Interviewer: Our target is 6-carboxy-5,6,7,8-tetrahydropterin synthase from unclassified Elusimicrobiota: MYEVIIEKSFSSAHFLRKYKGKDEPLHGHNWKVQVEFRGNALVQPEEYLVDFVEANEELAKIIAKIDYKNINEVPPFDKRNTSAENIARWICEEFGNTKIQPKPSRVTVWETDTGAARFIPDNA

The starting design is a nanobody: DVQLQESGGGSVQAGGSLTLSCTASGLTISRFDFGWYRQAPGKERELIATIMPGGLTFYKDSVQGRFIITRDNTGDNTKSTVTLQMNRLKPEDTAVYYCNTYNYAIYLETWGQGTRVTVSS

Predicted structure:
């Protein structure tokens, strides 16, 4: 079993809706994202699980949609709360729109240096 | 504890400019997010501009391009001055303006007492 990890940081503002009965003030974080891929088979003849260049390019496109933005204004976050859990799930879903194979086995989002959330799709 | 003092409110004719200032002090105040809110008579308080510790700014659409929020940190991370430059003022900008700070790490939110801005036609 092989695992491959790519990582990207971004800076964005968000707020949690209805946090303890009230919307938080808009505030910022320096977020970190790890996207992990898992599999037994390597692509021939190069013998990699996933191409780092291609995977990082797709991650950069996904992150560009929310980097330096108020995440709460970017669909689907105009309706979905902007927890680290939901951001992790969204990044995983956005990879589903790419040609990258295999699909992510998990996505981890660090909201701060001390707190992260992870989304693990059902078939990971 | 965080201490906030707003200043710079007053009366101005439409098309004019005003500069609001929020002087803040507190332990590690340089790490706090700051916002300017306003409340017109009979309306809910609304966020109009935000500035993060790293200088990233966000504006409500109604003030985008007219208002400029800036921040200057001094006092070895214990003092910040946050300024709202308000240009091309309109009568609908008439409100009490509030400075707000937020530290998400400890969920500490502090409000100033407000400064009144009146824009006459």
């Amino acid at each position: 079993m092989y695992e491959v990890i790519i990582e990207k940081s971004f800076s964005s503002a968000h707020f949690l809706r209805k946090y303890k009965g009230k919307d938080e003030p808009l505030h910022g974080h320096n977020w970190k994202v790890q996207v992990e891929f898992r599999g037994n088979a390597l692509v021939q003849p190069e013998e990699y699980l996933v191409d780092f260049v291609e995977a990082n390019e797709e991650l950069a496109k996904i992150i560009a949609k929310i980097d330096y933005k108020n995440i709460n204004e970017v669909p689907p976050f105009d309706k979905r709360n902007t927890s680290a859990e939901n951001i992790a799930r969204w990044i995983c879903e956005e990879f589903g729109n790419t040609k990258i194979q295999p699909k992510p086995s998990r996505v981890t989002v660090w909201e701060t240096d001390t707190g992260a959330a992870r989304f693990i799709p059902d078939n990971a | 504890d965080v201490q906030l003092q707003e200043s710079g409110g007053g009366s101005v004719q439409a098309g004019g400019s005003l500069t609001l200032s929020c002087t803040a002090s507190g332990l590690t105040i340089s790490r706090f997010d700051f916002g300017w809110y306003r409340q017109a008579p009979g309306k809910e308080r609304e966020l109009i501009a935000t500035i993060m510790p790293g200088g990233l700014t966000f504006y409500k659409d109604s003030v985008q391009g007219r208002f400029i929020i800036t921040r200057d940190n001094t006092g070895d991370n214990t003092k910040s001055t946050v300024t709202l430059q308000m240009n091309r003022l309109k009568p609908e900008d008439t409100a009490v303006y509030y400075c707000n700070t937020y530290n998400y790490a400890i969920y500490l939110e502090t409000w100033g007492q407000g400064t009144r801005v009146t824009v006459s036609s």

How does it sit?

Designer: Its binding loops gather around the target's Glu24 to His29 stretch. In CDR1, Asp33 rests against target His27 and hydrogen-bonds to the Gly28 backbone. In CDR2, Leu56 and Phe58 meet target Tyr68, while CDR3 reaches target Tyr19, Pro25 and His27. Numbering is sequential along each chain, without an antibody scheme. Every structure and outcome here is computed, not measured. Each mutant is compared with the parent, the best design so far.

Interviewer: Does changing the binder's Tyr102 to Val and Tyr107 to Met compromise binding?

Designer: Yes, severely, the prediction says. In CDR3, Tyr102 hydrogen-bonds to target Glu24 and lies against Pro25 and His27, while Tyr107 touches target Tyr19. The mutant has no reliable placement. Losing both rings may remove too much surface, though neither change is isolated.

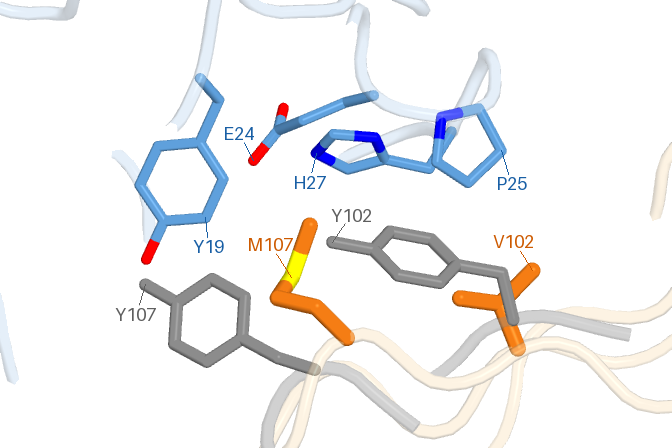
Tyr102 to Val and Tyr107 to Met near target Tyr19, Glu24, Pro25 and His27, with old side chains gray, new ones orange and target residues blue. The close-ups each come from a single predicted structure, whose polar contacts are dashed; a bond that most other predictions lack is treated as absent in the text.

Interviewer: True or false: Leu56 to Arg with Tyr107 to Asn weakens binding.

Designer: True, it is predicted to weaken. Both original residues lean on target tyrosines, Leu56 on Tyr68 and Tyr107 on Tyr19. Their more polar replacements may suit those rings less, but the pose is too uncertain to tell.

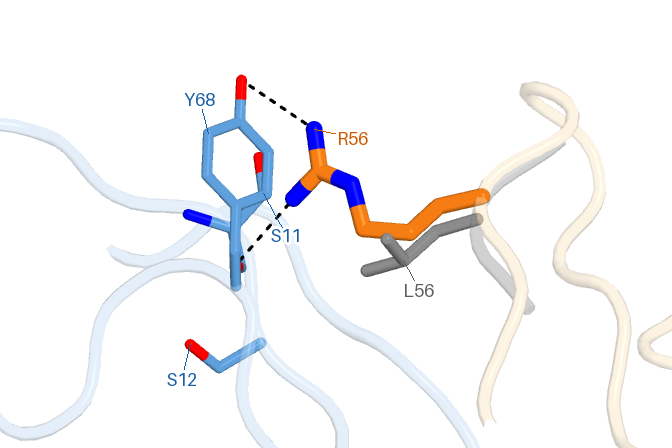
Leu56 to Arg beside target Ser11, Ser12 and Tyr68.

Interviewer: Say we change Asp33 to Tyr and Glu109 to Gln. Gain, loss or no real difference?

Designer: A large predicted loss, with no dependable pose. Tyrosine is much bulkier than the aspartate bonded to target Gly28, and neutral glutamine cannot keep the salt bridge from CDR3's Glu109 to target Lys22. Either could matter.

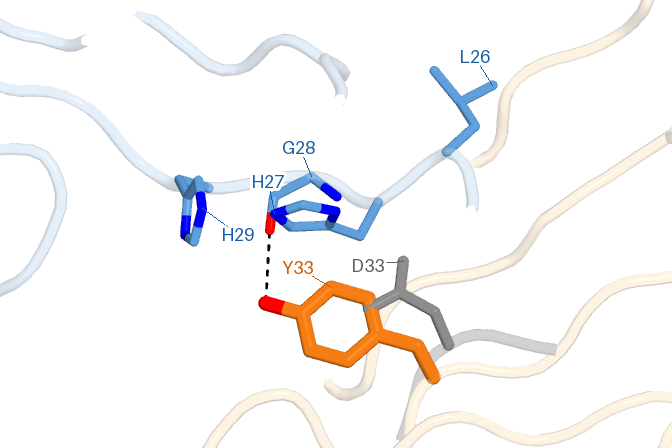
Asp33 to Tyr beside target Leu26, His27, Gly28 and His29.

Interviewer: Would a mutant with Phe34 to Leu and Tyr102 to Phe bind better or worse?

Designer: Better, as modelled, so it becomes the parent. Phe102 gives up the hydrogen bond to target Glu24 but still covers Pro25 and His27, suggesting the ring matters more than the hydroxyl. Position 34 in CDR1 has no steady contact either way. Elsewhere, Tyr104 gains a hydrogen bond to target Glu111, and Tyr107 reaches target Glu24. The changes share the credit.

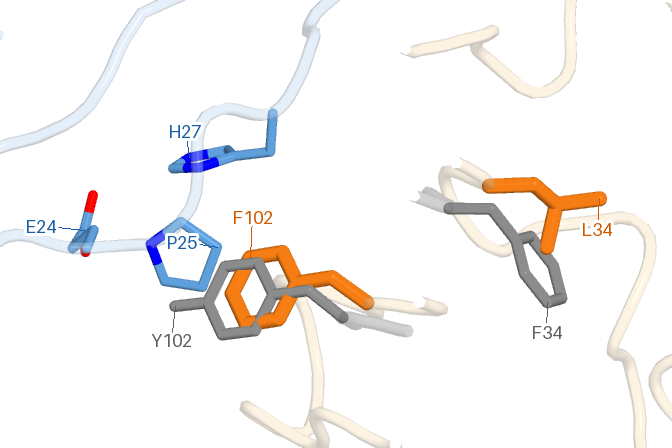
Tyr102 to Phe and Phe34 to Leu, with target Glu24, Pro25 and His27.

Interviewer: Could Tyr107 to Asn alone cost the binder some grip?

Designer: Yes, the computed grip loosens. Tyrosine lies against target Tyr19 and Glu24, whereas the shorter asparagine only grazes Tyr19. In this parent, the ring seems to supply useful contact.

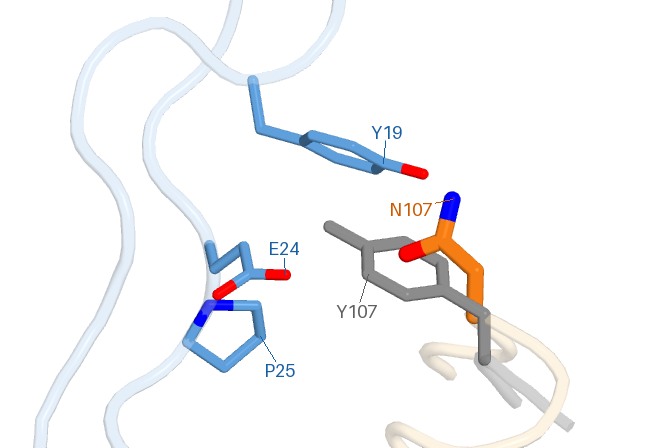
Tyr107 to Asn near target Tyr19, Glu24 and Pro25.

Interviewer: Does combining Met52 to Trp, Tyr107 to Trp and Glu109 to Leu compromise binding?

Designer: Yes, the predicted drop is steep. The parent has CDR2's Met52 on target Gly28, Tyr107 on target Tyr19 and Glu24, and Glu109 on target Pro25. Two bulky tryptophans might crowd that fit, but without a trustworthy pose I cannot single out a cause.

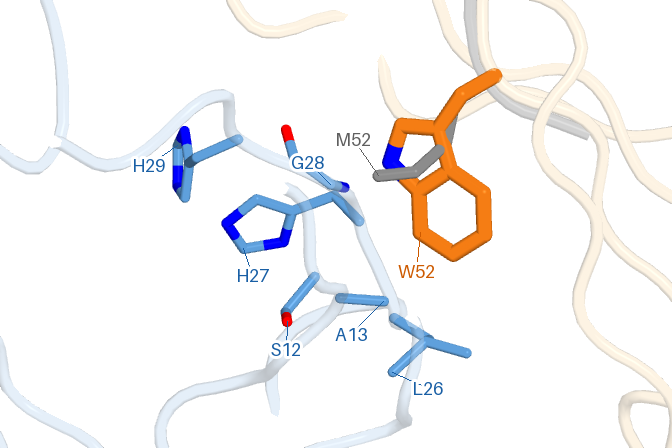
Met52 to Trp, laid onto the parent's pose, near target Ala13, His27, Gly28 and His29.

Interviewer: True or false: Leu56 to Arg by itself makes a weaker binder.

Designer: True, much weaker by prediction, and no convincing pose emerges. A compact hydrophobic side chain on target Tyr68 gives way to a long, charged one, which this version of CDR2 apparently fails to accommodate.

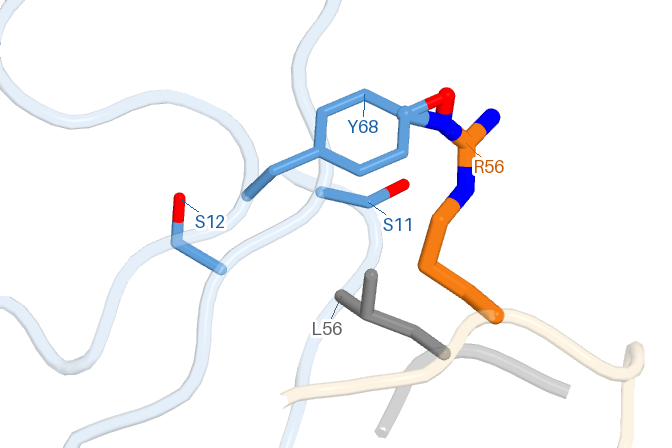
Leu56 to Arg near target Ser11, Ser12 and Tyr68.

Interviewer: Say we put in Tyr107 to Leu. Gain, loss or neither?

Designer: A heavy loss in the model, which cannot place the binder confidently. Branched leucine may be a poor substitute for a flat ring against target Tyr19 and Glu24. The contacts don't explain why it fares worse than asparagine.

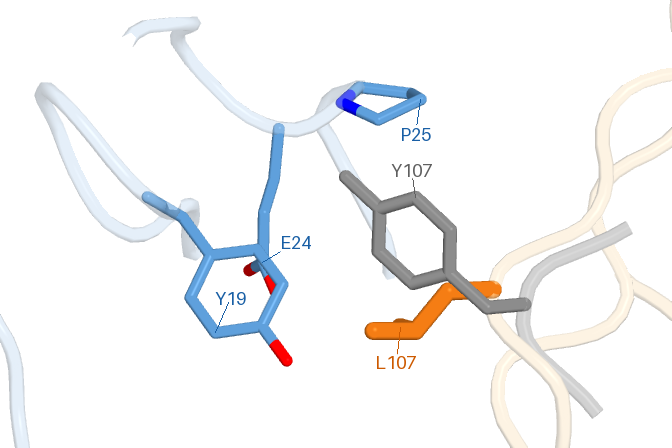
Tyr107 to Leu near target Tyr19, Glu24 and Pro25.

Interviewer: Would Leu56 to Arg with Phe58 to Tyr bind better or worse than the parent?

Designer: Far worse, computationally, with the pose unresolved. Phe58 nestles among target Ala13, Leu26, Tyr68, Lys69 and Asn70, where an added hydroxyl might not fit. But Arg56 alone is already as damaging, so this says little about tyrosine.

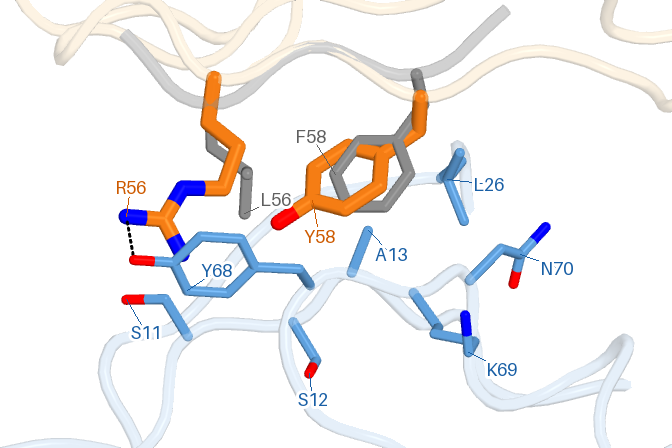
Phe58 to Tyr and Leu56 to Arg among target Ser11, Ala13, Leu26, Tyr68 and Asn70.

Interviewer: Could Met52 to Ala, Leu56 to Met and Phe102 to Tyr loosen the grip?

Designer: Yes, it is expected to loosen. Ala52 loses contact with target Gly28, and Tyr104 loses its bond to target Glu111. Those losses may outweigh the gains: Met56 adds target Ser11 to its Tyr68 contact, Tyr102 bonds to target Glu24 again, and Glu109 pairs with target Lys22.

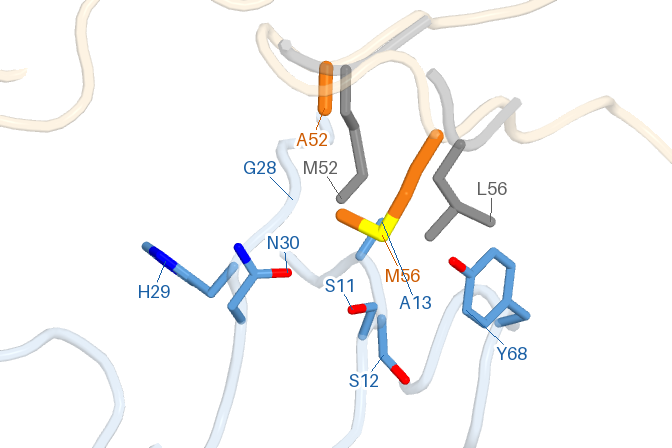
Leu56 to Met and Met52 to Ala near target Ser11, Gly28, His29 and Tyr68.

Interviewer: Do Asp33 to Ile, Met52 to Leu and Phe102 to Ile together compromise binding?

Designer: Yes, drastically, in the prediction, leaving no credible pose. All three positions face the target's Pro25 to Gly28 stretch. Branched hydrocarbon side chains can supply neither Asp33's hydrogen bond nor Phe102's flat face, though the blame cannot be divided.

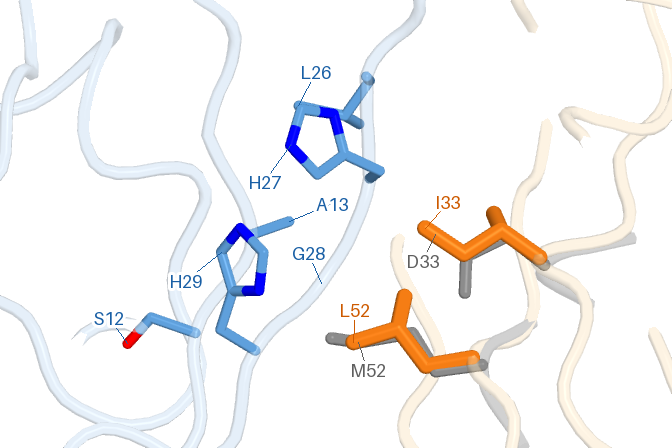
Met52 to Leu and Asp33 to Ile, laid onto the parent's pose, near target Leu26, His27 and Gly28.

Interviewer: True or false: Leu56 to Arg, Thr57 to Ala and Ala105 to Asp weaken binding.

Designer: False, predicted binding strengthens, and this becomes the parent. Arg56 keeps the contact with target Tyr68, hydrogen-bonds to the Ser11 backbone and forms a salt bridge with Asp67. Ala57 now brushes target Tyr68, while CDR3's position 105 still has no steady contact. Met52 gains target Ser11 and His29, although Phe58 leaves target Asn70 and Tyr104 loses its bond to target Glu111. Since arginine alone does badly, one or both companion changes seem to enable it, perhaps by letting CDR2 settle differently.

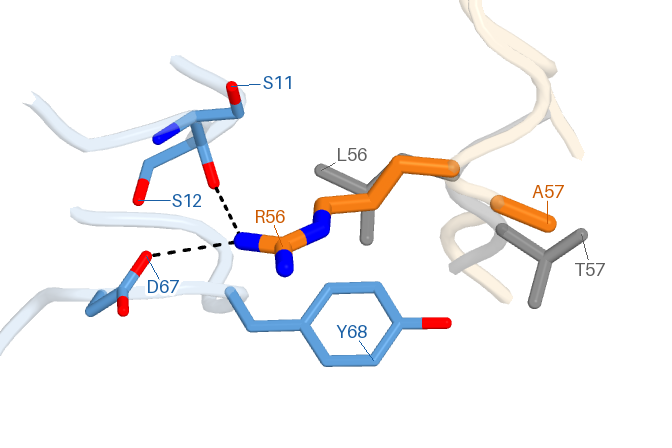
Leu56 to Arg and Thr57 to Ala beside target Ser11, Ser12, Asp67 and Tyr68.

Interviewer: Say we make Tyr107 to Asn in this parent. Gain, loss or little difference?

Designer: A predicted gain, and we carry it forward. Asn107 lets go of target Glu24 but sits against Tyr19, and over in CDR2 the Ala57 backbone gains a hydrogen bond to target Tyr68. The same change hurts the earlier parent, so its value evidently depends on the rest of the binder. Perhaps a smaller residue now allows closer seating.

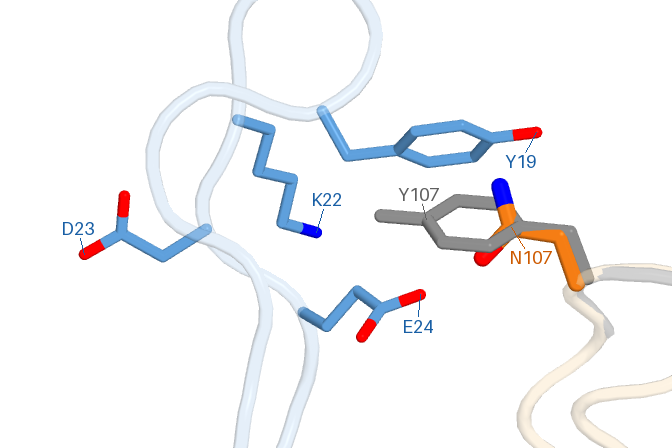
Tyr107 to Asn near target Tyr19, Lys22, Asp23 and Glu24.

Interviewer: Would Gly54 to Asn with Asn100 to Ser bind better or worse?

Designer: Better, according to the model, making this the parent. Gly54 in CDR2 has no steady contact, while asparagine's amide hydrogen-bonds to target Ser11. Position 100 in CDR3 stays out of steady contact. The new bond is a plausible reason, though it isn't isolated, and the gain comes despite framework Asp61 nearing the like-charged target Glu73.

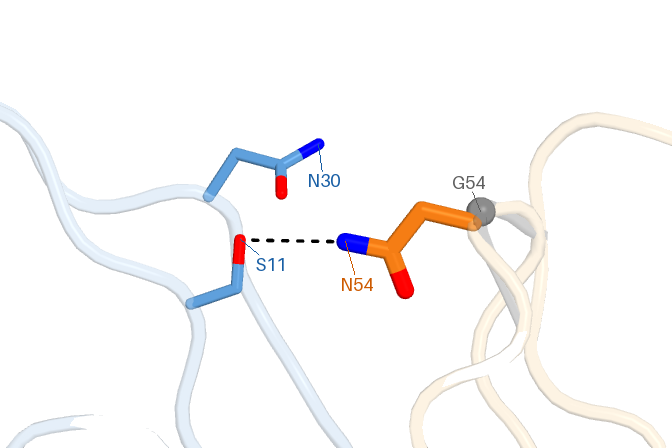
Gly54 to Asn beside target Ser11 and Asn30.

Interviewer: Could Ala57 to Val with Phe102 to Pro cost some grip?

Designer: Yes, a great deal of predicted grip, and the placement becomes uncertain. Valine might disturb Ala57's backbone bond to target Tyr68. Proline removes the ring from target Pro25 and His27 and constrains CDR3's backbone. Either might be responsible.

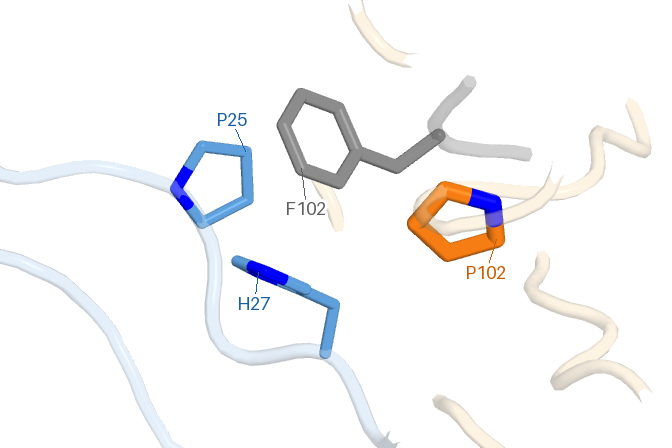
Phe102 to Pro beside target Pro25 and His27.

Interviewer: Does Asp33 to Leu compromise binding?

Designer: Yes, modelled binding falls sharply, with no reliable pose. Leucine is roughly aspartate's shape but cannot hydrogen-bond to the target's Gly28 backbone. This lone change suggests the site beside target His27 needs a polar partner, consistent with the mutants carrying tyrosine or isoleucine there.

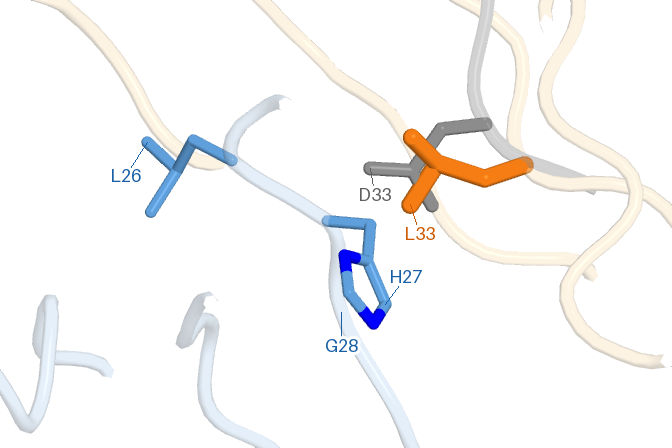
Asp33 to Leu beside target Leu26, His27 and Gly28.

Interviewer: True or false: Phe58 to Tyr with Phe102 to Arg makes a weaker binder.

Designer: True, it is predicted to be far weaker and lacks a settled pose. Phe58 sits among target Ser12, Ala13, Tyr68 and Lys69, and Phe102 covers target Pro25 and His27. Adding a hydroxyl to one patch and a charge to the other may spoil their packing, but the effects are inseparable.

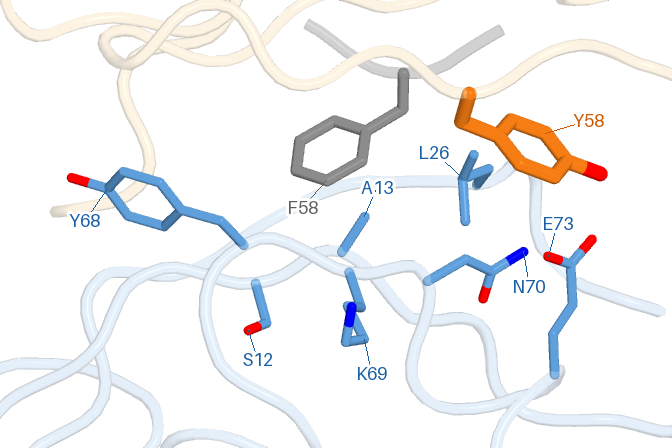
Phe58 to Tyr among target Ser12, Ala13, Leu26, Tyr68 and Lys69.

Interviewer: Which design comes out best overall?

Designer: The parent that gains Asn54 and Ser100: DVQLQESGGGSVQAGGSLTLSCTASGLTISRFDLGWYRQAPGKERELIATIMPNGRAFYKDSVQGRFIITRDNTGDNTKSTVTLQMNRLKPEDTAVYYCSTFNYDINLETWGQGTRVTVSS

It carries Phe34 to Leu, Gly54 to Asn, Leu56 to Arg, Thr57 to Ala, Asn100 to Ser, Tyr102 to Phe, Ala105 to Asp and Tyr107 to Asn. It is predicted to bind far better than the start, with a confidently modelled interface.

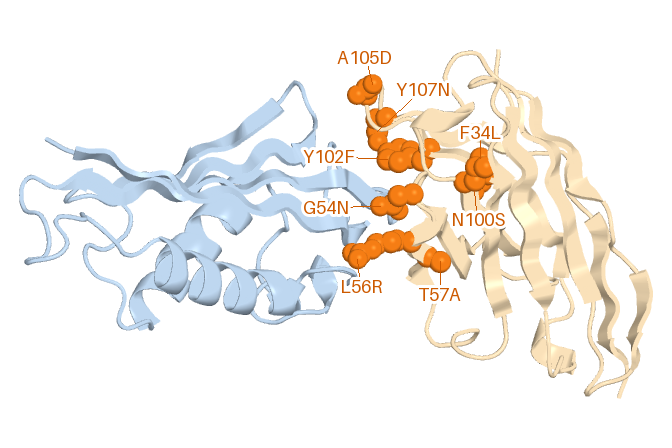
The whole final complex, with the target pale blue, the binder pale orange and side chains that differ from the start as orange spheres.

Interviewer: So what does this target want from a binder?

Designer: The predictions favor a small polar anchor, Asp33, at the target's Gly28 backbone, flanked by aromatic rings: Phe102 on target Pro25 and His27, Tyr104 on target His27 and His29, and Phe58 between target Ala13 and Tyr68. Flexible Met52 covers target Gly28. Toward target Ser11 and Asp67, they favor hydrogen bonding and positive charge from Asn54 and Arg56, with arginine helping only alongside Ala57 and Asp105. Against target Tyr19, position 107 prefers tyrosine before those changes and asparagine afterward.

They disfavor hydrophobic replacements for Asp33 and, with less certainty because other changes come along, losing the ring at 102, replacing Met52 or adding a hydroxyl at 58.